Designing a minibinder against a phenylacetic acid degradation protein

The starting design is a helical minibinder of 92 residues that lies mainly across the strands of its target, a phenylacetic acid degradation protein (possibly one domain of it) from a Gammaproteobacteria bacterium. All structures and outcomes here are computed, with no experimental check.

Target: MTGTAMDVFKQDNYAAHLGLEIVEINEGSSLVKMPIRPFHLNGGGRVHGGALLSLADLALAAAAISRGDYGSAVSVQMNFMKGATEGTLWARGIELSSGRSIRHYQVSVEDDNQTLIGSFQGTVYLMQNPDKLLNKSQQKK

Starting binder: GETERAIRRLRRNERELRRLIRRVAAQNRRAGDEQAALQLSLARRVLRRSRRVRRRLERGERSPKLRRALFDARSLIDAFIAQLALIEAAAQ

Modelled complex:
Amino acid sequence: MTGTAMDVFKQDNYAAHLGLEIVEINEGSSLVKMPIRPFHLNGGGRVHGGALLSLADLALAAAAISRGDYGSAVSVQMNFMKGATEGTLWARGIELSSGRSIRHYQVSVEDDNQTLIGSFQGTVYLMQNPDKLLNKSQQKK
Amino acid sequence: GETERAIRRLRRNERELRRLIRRVAAQNRRAGDEQAALQLSLARRVLRRSRRVRRRLERGERSPKLRRALFDARSLIDAFIAQLALIEAAAQ
């Protein structure tokens, strides 16, 4: 399947359900936004940590795919710095290092005032031949 | 205008990150924490990246790509100030 990086993410039903919007994809970087809706809020009235994690994960994925390769995050870590209740959250994904097999990404989640809401780091392994690993589960065209 | 304010904020926060790097590095020489060492390595890379972007802006260079790099640098610096502050506090 060929297409732009934006076309690949159009099939992400989970991201669509959460209202995540990819704003930019550049080489090794990304910007994703999430306008806050009532269904994002936890029982304490703040954006759910799971929603923050999902937003950051999409920003990591967008930054990674911008390099022309699809890799799987093998580990992620997120620190939740401050609660958010309204407005829009912005996740900026940035490649910090690029090795042949392993890449490190930082995603910073900020509100409209550039206040840090959460800090996310992900480690991505680049597969040598991802199509071979996935061929059994994919449909032929 | 806004670019000059962003440059001043970046210069200020770069100094703060540098001071944090020094304190956390000194603390970690005793502790030997490999996770802290990784964060220090990434923070130093972020600091170098930020200084390069800032110097280009200070020389008068302007472009959409450089503006994006400025926003990236500010975001990275702020995140690593927060990360290193957590590491420093956890060791006390």
């Amino acid at each position: 399947m060929t297409g732009t990086a934006m076309d690949v993410f159009k099939q992400d039903n989970y991201a669509a359900h959460l209202g995540l919007e990819i704003v930019e994809i550049n080489e090794g970087s990304s910007l994703v936004k999430m306008p806050i809706r009532p269904f994002h809020l936890n029982g304490g009235g703040r954006v759910h940590g799971g929603a923050l994690l999902s937003l950051a994960d999409l920003a990591l994925a967008a930054a990674a795919i911008s390099r022309g390769d699809y890799g799987s995050a093998v580990s992620v870590q997120m620190n939740f710095m401050k609660g958010a209740t309204e407005g829009t959250l912005w996740a900026r994904g940035i490649e910090l290092s690029s090795g042949r097999s392993i890449r490190h990404y930082q995603v910073s989640v900020e509100d409209d005032n550039q206040t840090l809401i959460g800090s996310f780091q992900g480690t991505v392994y680049l597969m040598q031949n991802p199509d071979k690993l996935l061929n059994k589960s994919q449909q032929k065209k | 205008g806004e670019t000059e304010r962003a440059i001043r904020r970046l210069r200020r926060n770069e100094r703060e990150l540098r001071r944090l790097i020094r304190r956390v590095a000194a603390q970690n020489r005793r502790a030997g924490d490999e996770q802290a060492a990784l964060q220090l390595s990434l923070a130093r890379r972020v600091l170098r990246r930020s200084r390069r972007v800032r110097r280009r802006l200070e020389r008068g260079e302007r472009s959409p790509k450089l503006r994006r790099a400025l926003f990236d640098a500010r975001s990275l610096i702020d995140a690593f100030i927060a990360q290193l502050a957590l590491i420093e506090a956890a060791a006390q």

The binder's third helix makes most of the contacts. Its Leu76 and Phe80 rest against target Leu96 and Gln106, while its Asp72 and Arg74 form salt bridges with target Arg92 and Glu110. The second helix runs past target Leu96, and the first reaches target Gln114.

Each round makes substitutions in the incumbent, the best design so far, and is judged against it. Residues belong to the binder unless marked as the target's.

Round 1. Asp72 pairs with target Arg92 and touches target Ile94; Leu86 rests on target Asn79 and Met81. What do p.Asp72Thr and p.Leu86Ala do? Result: Predicted affinity decreases, and the binder has no reliable placement. Losing the charge pair, the leucine's packing, or both may be responsible.

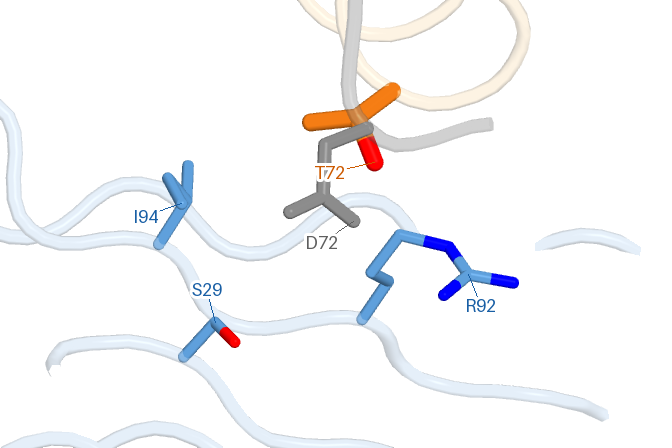
p.Asp72Thr near target Ser29, Arg92 and Ile94, with the old side chain gray, the new one orange and target residues blue. Only one of the repeated predictions is pictured each time, with dashes for its possible hydrogen bonds; the text goes by what most predictions agree on, which may be fewer bonds.

Round 2. Leu76 nestles against target Ile94, Leu96 and Gln106, and Leu86 against target Asn79 and Met81. How do p.Leu76Tyr and p.Leu86Met fare? Result: The variant is a far poorer predicted binder, with an uncertain position. Tyrosine may fit the leucine's niche badly, though methionine could share the blame.

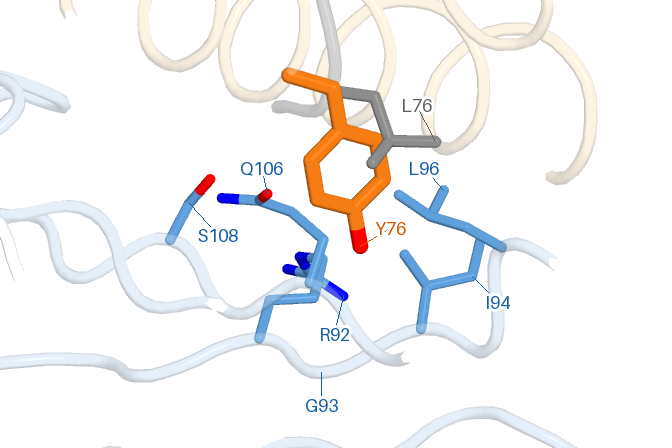
p.Leu76Tyr beside target Ile94, Leu96 and Gln106.

Round 3. Arg74 engages target Glu110 and Gln114, Leu76 fills its niche, and Ala82 grazes target Met81 and Leu116. What follows from p.Arg74Ser, p.Leu76Ile and p.Ala82Asp? Result: Predicted affinity is much lower, and no dependable arrangement emerges. Serine cannot form the salt bridge, and aspartate brings charge toward nonpolar neighbors; either could hurt.

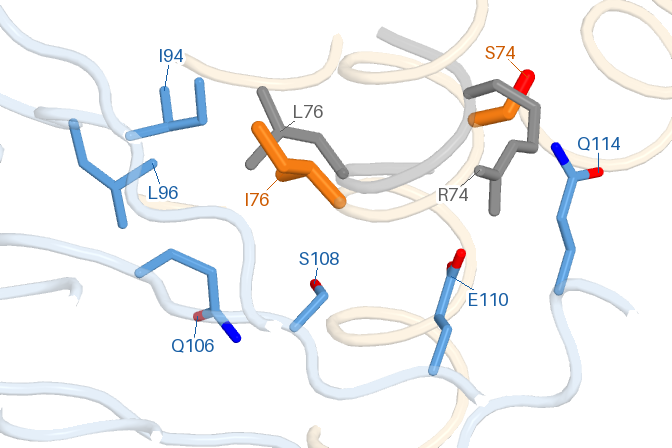
p.Leu76Ile and p.Arg74Ser with target Ile94, Leu96, Glu110 and Gln114.

Round 4. Leu42 leans on target Leu96, and Asp72 meets target Arg92 and Ile94. What about p.Leu42Met with p.Asp72Trp? Result: The pair is predicted to destabilize the complex severely, leaving its geometry unresolved. Trading a charge partner for a bulky ring is a plausible cause.

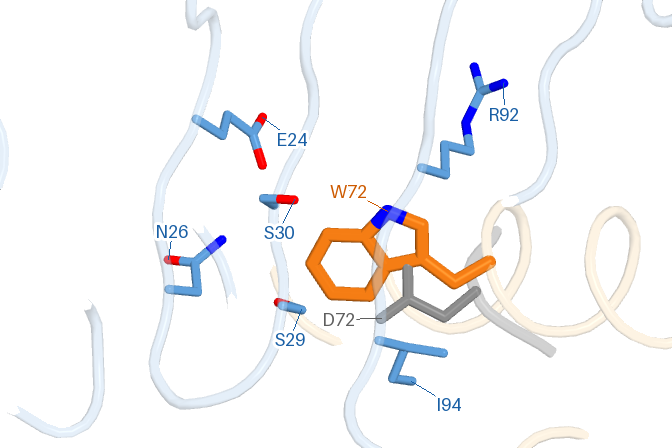
p.Asp72Trp near target Asn26, Arg92 and Ile94.

Round 5. Phe71 only brushes target Arg92 and Gln114, while Gln83 lies against target Ser119. What is the effect of p.Phe71Gln and p.Gln83Asn? Result: Predicted affinity increases, making this the incumbent. Asn83 hydrogen-bonds to target Ser119, Ala82 settles onto target Met81, and Gln71 just grazes target Arg92. The shorter amide at 83 may let the helix sit closer, though either substitution could account for the gain.

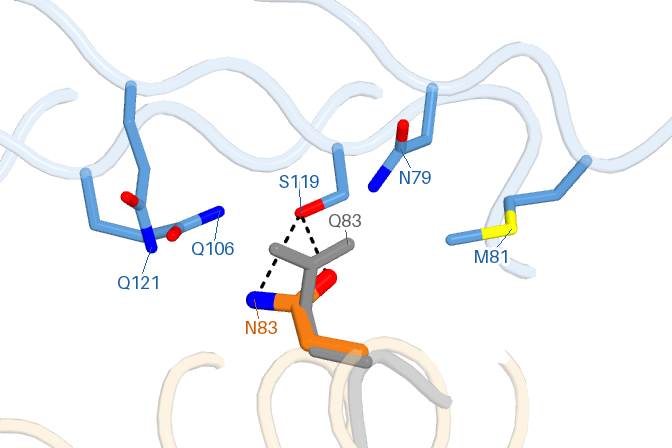
p.Gln83Asn among target Asn79, Met81 and Ser119.

Round 6. Asp78 sits near target Glu110, another negative charge. How does p.Asp78Pro perform? Result: It is predicted to diminish binding. Pro78 scarcely reaches target Leu116, both the Asp72 and Arg74 salt bridges disappear, and Arg74 stops packing against target Gln114. Proline lacks the backbone hydrogen a helix needs, so distortion probably outweighs any relief from repulsion.

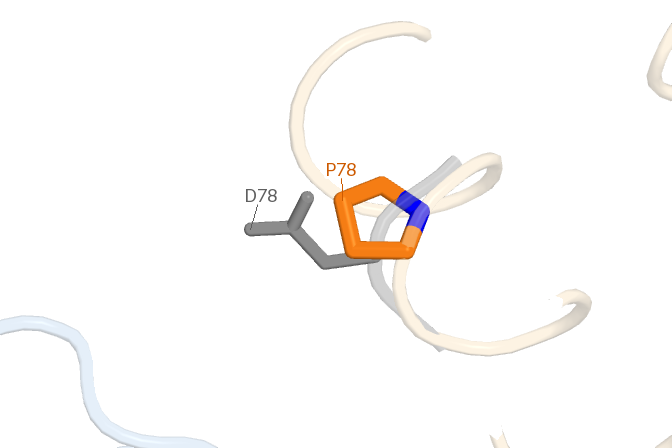
p.Asp78Pro, with no target residue near enough to draw.

Round 7. Asp72 and Arg74 pair with target Arg92 and Glu110; Phe80 covers target Leu96 and Gln106. What do p.Asp72Ser, p.Arg74Gln and p.Phe80Val bring? Result: Predicted affinity decreases sharply, and the binder finds no convincing seat. Neutral side chains cannot keep the salt bridges, a likely cost, although valine's share is unknown.

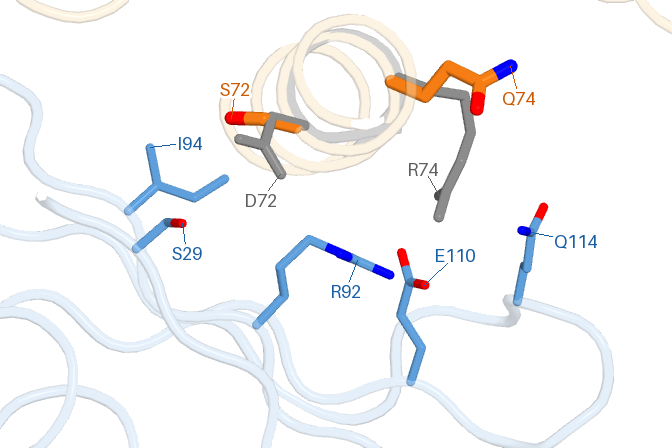
p.Asp72Ser and p.Arg74Gln, overlaid on the incumbent's pose, near target Arg92, Ile94, Glu110 and Gln114.

Round 8. Ala79 lightly touches target Gln106, Ser108, Leu116 and Ser119, and Phe80 lies on target Leu96 and Gln106. How do p.Ala79Leu and p.Phe80Met compare? Result: This is a much poorer predicted binder, with no trustworthy placement. Alanine's many near neighbors suggest a tight space that leucine would crowd.

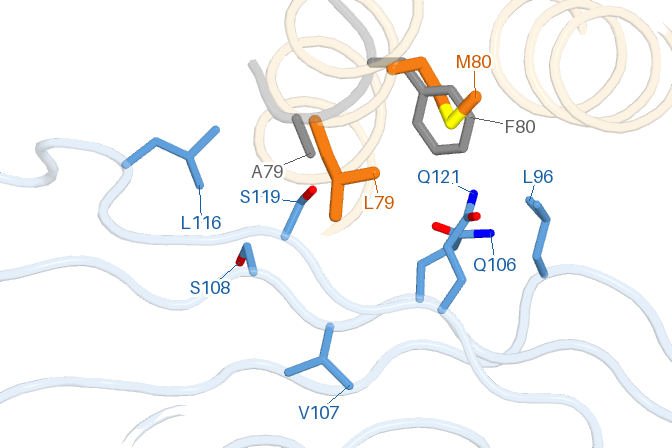
p.Ala79Leu and p.Phe80Met facing target Leu96, Gln106, Ser108 and Ser119.

Round 9. Gln39 hydrogen-bonds to target Gln121, Arg68 skims target Glu24 and Asn26, and Asp72 pairs with target Arg92. What happens with p.Gln39Asp, p.Arg68Ala and p.Asp72Met? Result: Predicted affinity is far lower. Asp39 keeps the hydrogen bond, Ala68 loses touch, and Met72 packs against target Arg92 and Ile94. Gln71 and Arg74 gain hydrogen bonds to target Gln114. These additions may be poor compensation for the lost salt bridge.

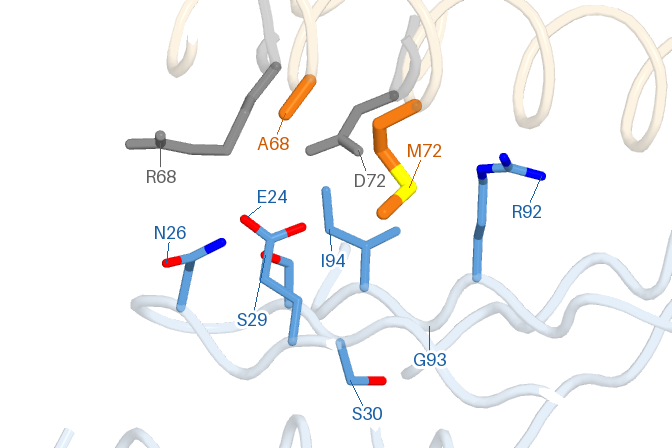
p.Asp72Met and p.Arg68Ala near target Glu24, Asn26, Arg92 and Ile94.

Round 10. In the incumbent, Arg45 makes only glancing contact with target Leu96 and Ser97. What does p.Arg45Ile do? Result: It is predicted to boost binding and is carried forward. Ile45 touches the same residues just as lightly, so the contacts do not explain the gain.

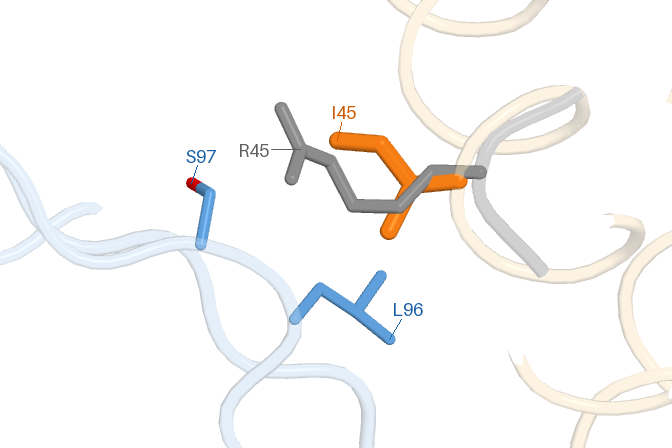
p.Arg45Ile beside target Leu96 and Ser97.

Round 11. Leu76 rests on target Ile94, Leu96 and Gln106, Ala79 faces target Ser108 and Ser119, and Leu86 meets target Asn79 and Met81. What comes of p.Leu76Met, p.Ala79Glu and p.Leu86Arg? Result: Together they are predicted to destabilize the complex greatly, and its arrangement is uncertain. Long, charged side chains may suit neither the tight space at 79 nor the packing at 86.

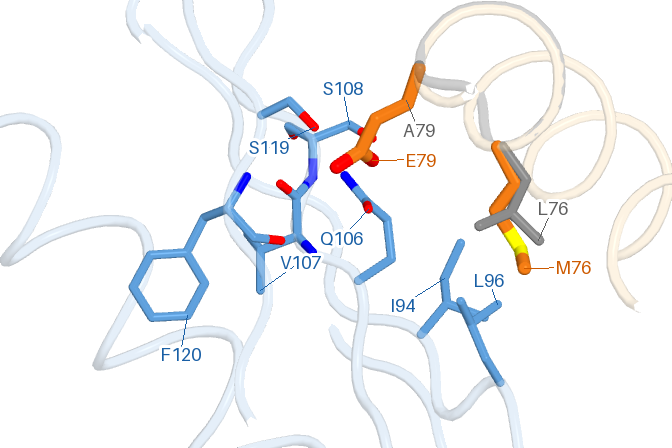
p.Leu76Met and p.Ala79Glu, overlaid on the incumbent's pose, with target Ile94, Leu96, Gln106 and Ser108.

Round 12. Gln71 grazes target Arg92. What is the outcome of p.Gln71Asn? Result: Predicted affinity is essentially unchanged, and the incumbent stays. Asn71 makes the same faint contact, suggesting that amide length matters little here.

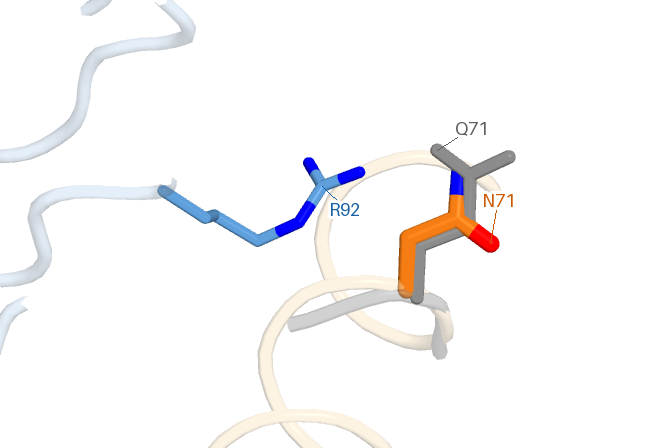
p.Gln71Asn next to target Arg92.

Round 13. Arg9 hydrogen-bonds to target Gln114, and Ala82 sits against target Met81. How do p.Arg9Asn and p.Ala82Leu fare? Result: They are predicted to diminish binding greatly. Asn9 has no lasting contact, Leu82 packs against target Met81 and Leu116, and Asp78 is no longer near target Glu110. The missing hydrogen bond, or a helix nudged outward by leucine, could be the cause.

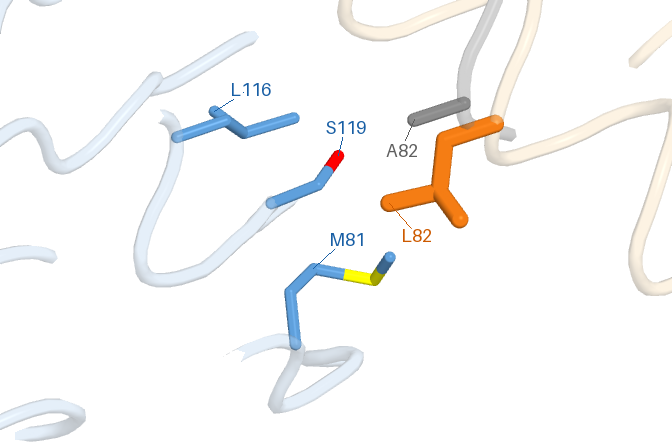
p.Ala82Leu with target Met81, Leu116 and Ser119.

Round 14. Gln39 and Asn83 hydrogen-bond to target Gln121 and Ser119 respectively, and Leu76 occupies its niche. What follows from p.Gln39Glu, p.Leu76Ile and p.Asn83Gln? Result: Predicted affinity decreases steeply. Yet all three keep their partners, Gln83 adds a hydrogen bond to target Gln106, and Arg49 gains one to the backbone of target Leu96. Ser75 now bonds to target Ser108 through its backbone instead. The contacts offer no clear explanation.

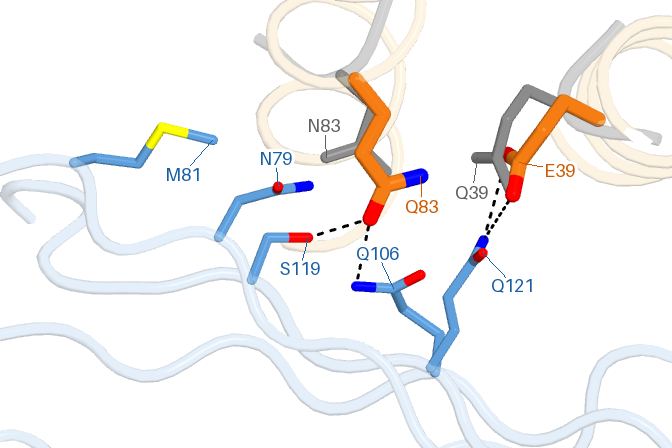
p.Asn83Gln and p.Gln39Glu near target Gln106, Ser119 and Gln121.

Round 15. Ala6 has no steady target contact, Leu42 touches target Leu96 and His104, and Val46 touches target Leu96. What do p.Ala6Arg, p.Leu42Tyr and p.Val46Ala do? Result: The variant is a better predicted binder and becomes the incumbent. Tyr42 packs against target Leu96, His104 and Gln121 and hydrogen-bonds to that histidine. Arg6 and Ala46 make no steady contact, and Leu76 leaves target Leu96. A ring with a polar tip plausibly suits this mixed surface, but its contribution is not isolated.

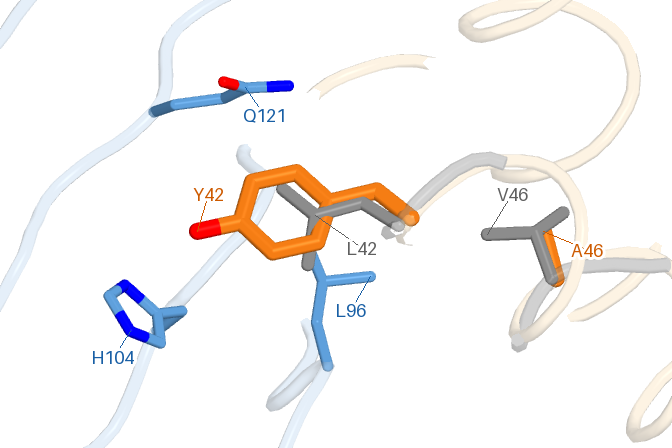
p.Leu42Tyr and p.Val46Ala with target Leu96, His104 and Gln121.

Round 16. Leu38 and Leu70 lack steady target contacts, while Phe80 lies on target Leu96 and Gln106. What about p.Leu38Gln, p.Leu70Phe and p.Phe80Leu? Result: Predicted affinity is higher, and all three are kept. Gln38 and Phe70 stay clear of the target, and Leu80 merely brushes target Gln106 and Gln121. Leu76 regains target Leu96, Gln71 hydrogen-bonds to target Gln114, Arg68 leaves target Asn26, and Ser75 switches to a backbone bond with target Ser108. Less bulk at 80 may let neighbors settle, though the other substitutions could matter too.

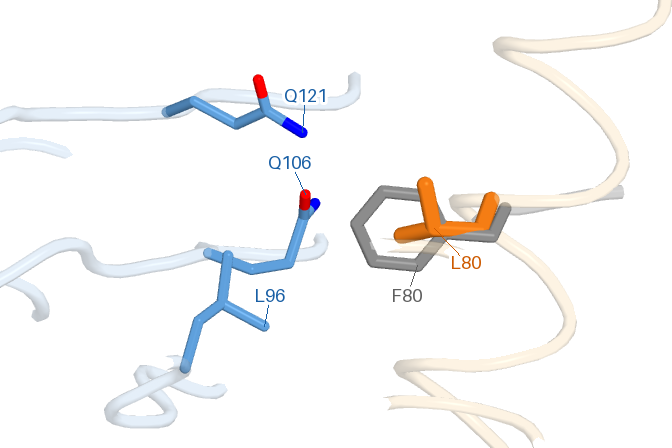
p.Phe80Leu near target Leu96, Gln106 and Gln121.

Round 17. Leu80 lightly touches target Gln106 and Gln121. How does p.Leu80Met compare? Result: Predicted affinity holds about level, so leucine stays. Met80 packs against target Gln106 without evident benefit. This tolerance points toward Leu79 as the trouble in round 8, although the surrounding sequence differed.

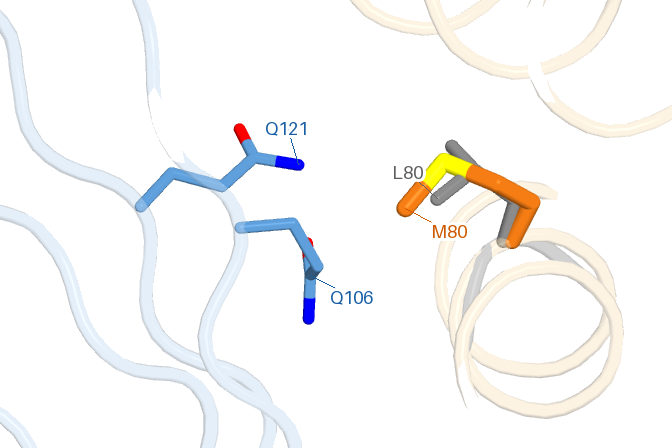
p.Leu80Met beside target Gln106 and Gln121.

Round 18. Gln39 hydrogen-bonds to target Gln121, Tyr42 engages target Leu96, His104 and Gln121, and Leu76 rests on target Ile94, Leu96 and Gln106. What do p.Gln39Met, p.Tyr42Val and p.Leu76Glu bring? Result: Predicted affinity is far lower, with no reliable placement. Methionine and valine give up hydrogen bonding, and glutamate puts charge on a largely nonpolar patch; each may contribute.

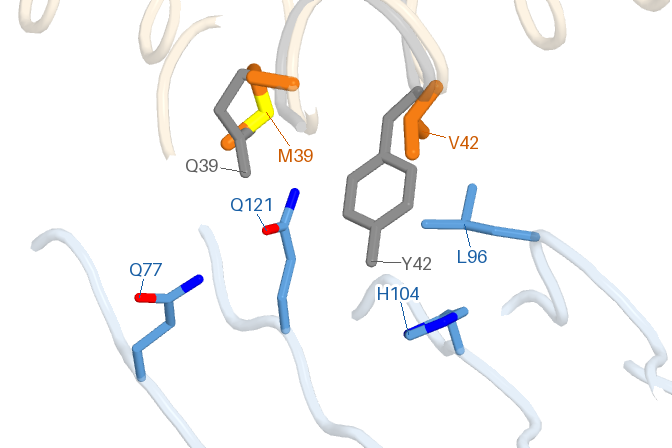
p.Tyr42Val and p.Gln39Met, overlaid on the incumbent's pose, near target Leu96, His104 and Gln121.

The best design is the round 16 incumbent, combining the substitutions of rounds 5, 10, 15 and 16. It is a far better predicted binder than the start, with a confidently modelled interface.

Final binder: GETERRIRRLRRNERELRRLIRRVAAQNRRAGDEQAAQQLSYARIALRRSRRVRRRLERGERSPKLRRAFQDARSLIDALIANLALIEAAAQ

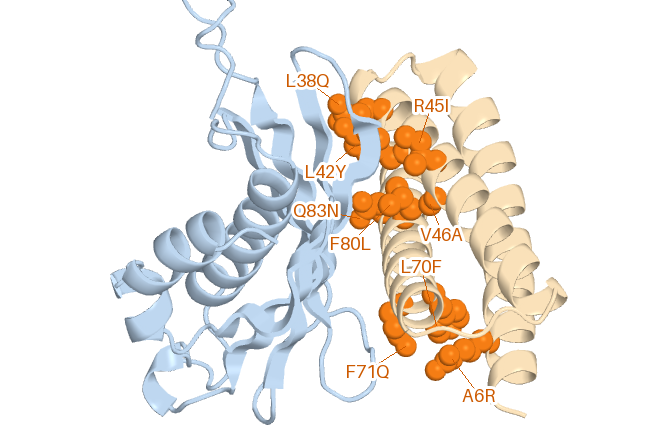
The final complex, with the target pale blue, the binder pale orange and side chains that differ from the start as orange spheres.

For this target, the predictions favor a nonpolar center with polar partners around it. Leu76 covers target Ile94 and Leu96, and Tyr42 joins packing to a hydrogen bond with target His104. Acidic Asp72 and basic Arg74 match target Arg92 and Glu110, while Leu86 and a small Ala82 meet target Met81. Hydrogen bonds link Asn83 to target Asn79 and Ser119, Gln39 to target Gln121, Arg9 and Gln71 to target Gln114, and Arg49 and Ser75 to target Glu95 and Ser108. Isoleucine is preferred to arginine at 45; either amide serves at 71, and leucine or methionine at 80.

The predictions argue against proline at 78, enlarging Ala79 or Ala82, and replacing Asp72, Arg74, Leu76 or Leu86. Apart from the proline, these warnings rest on combined substitutions, so they mark positions to protect without assigning individual blame.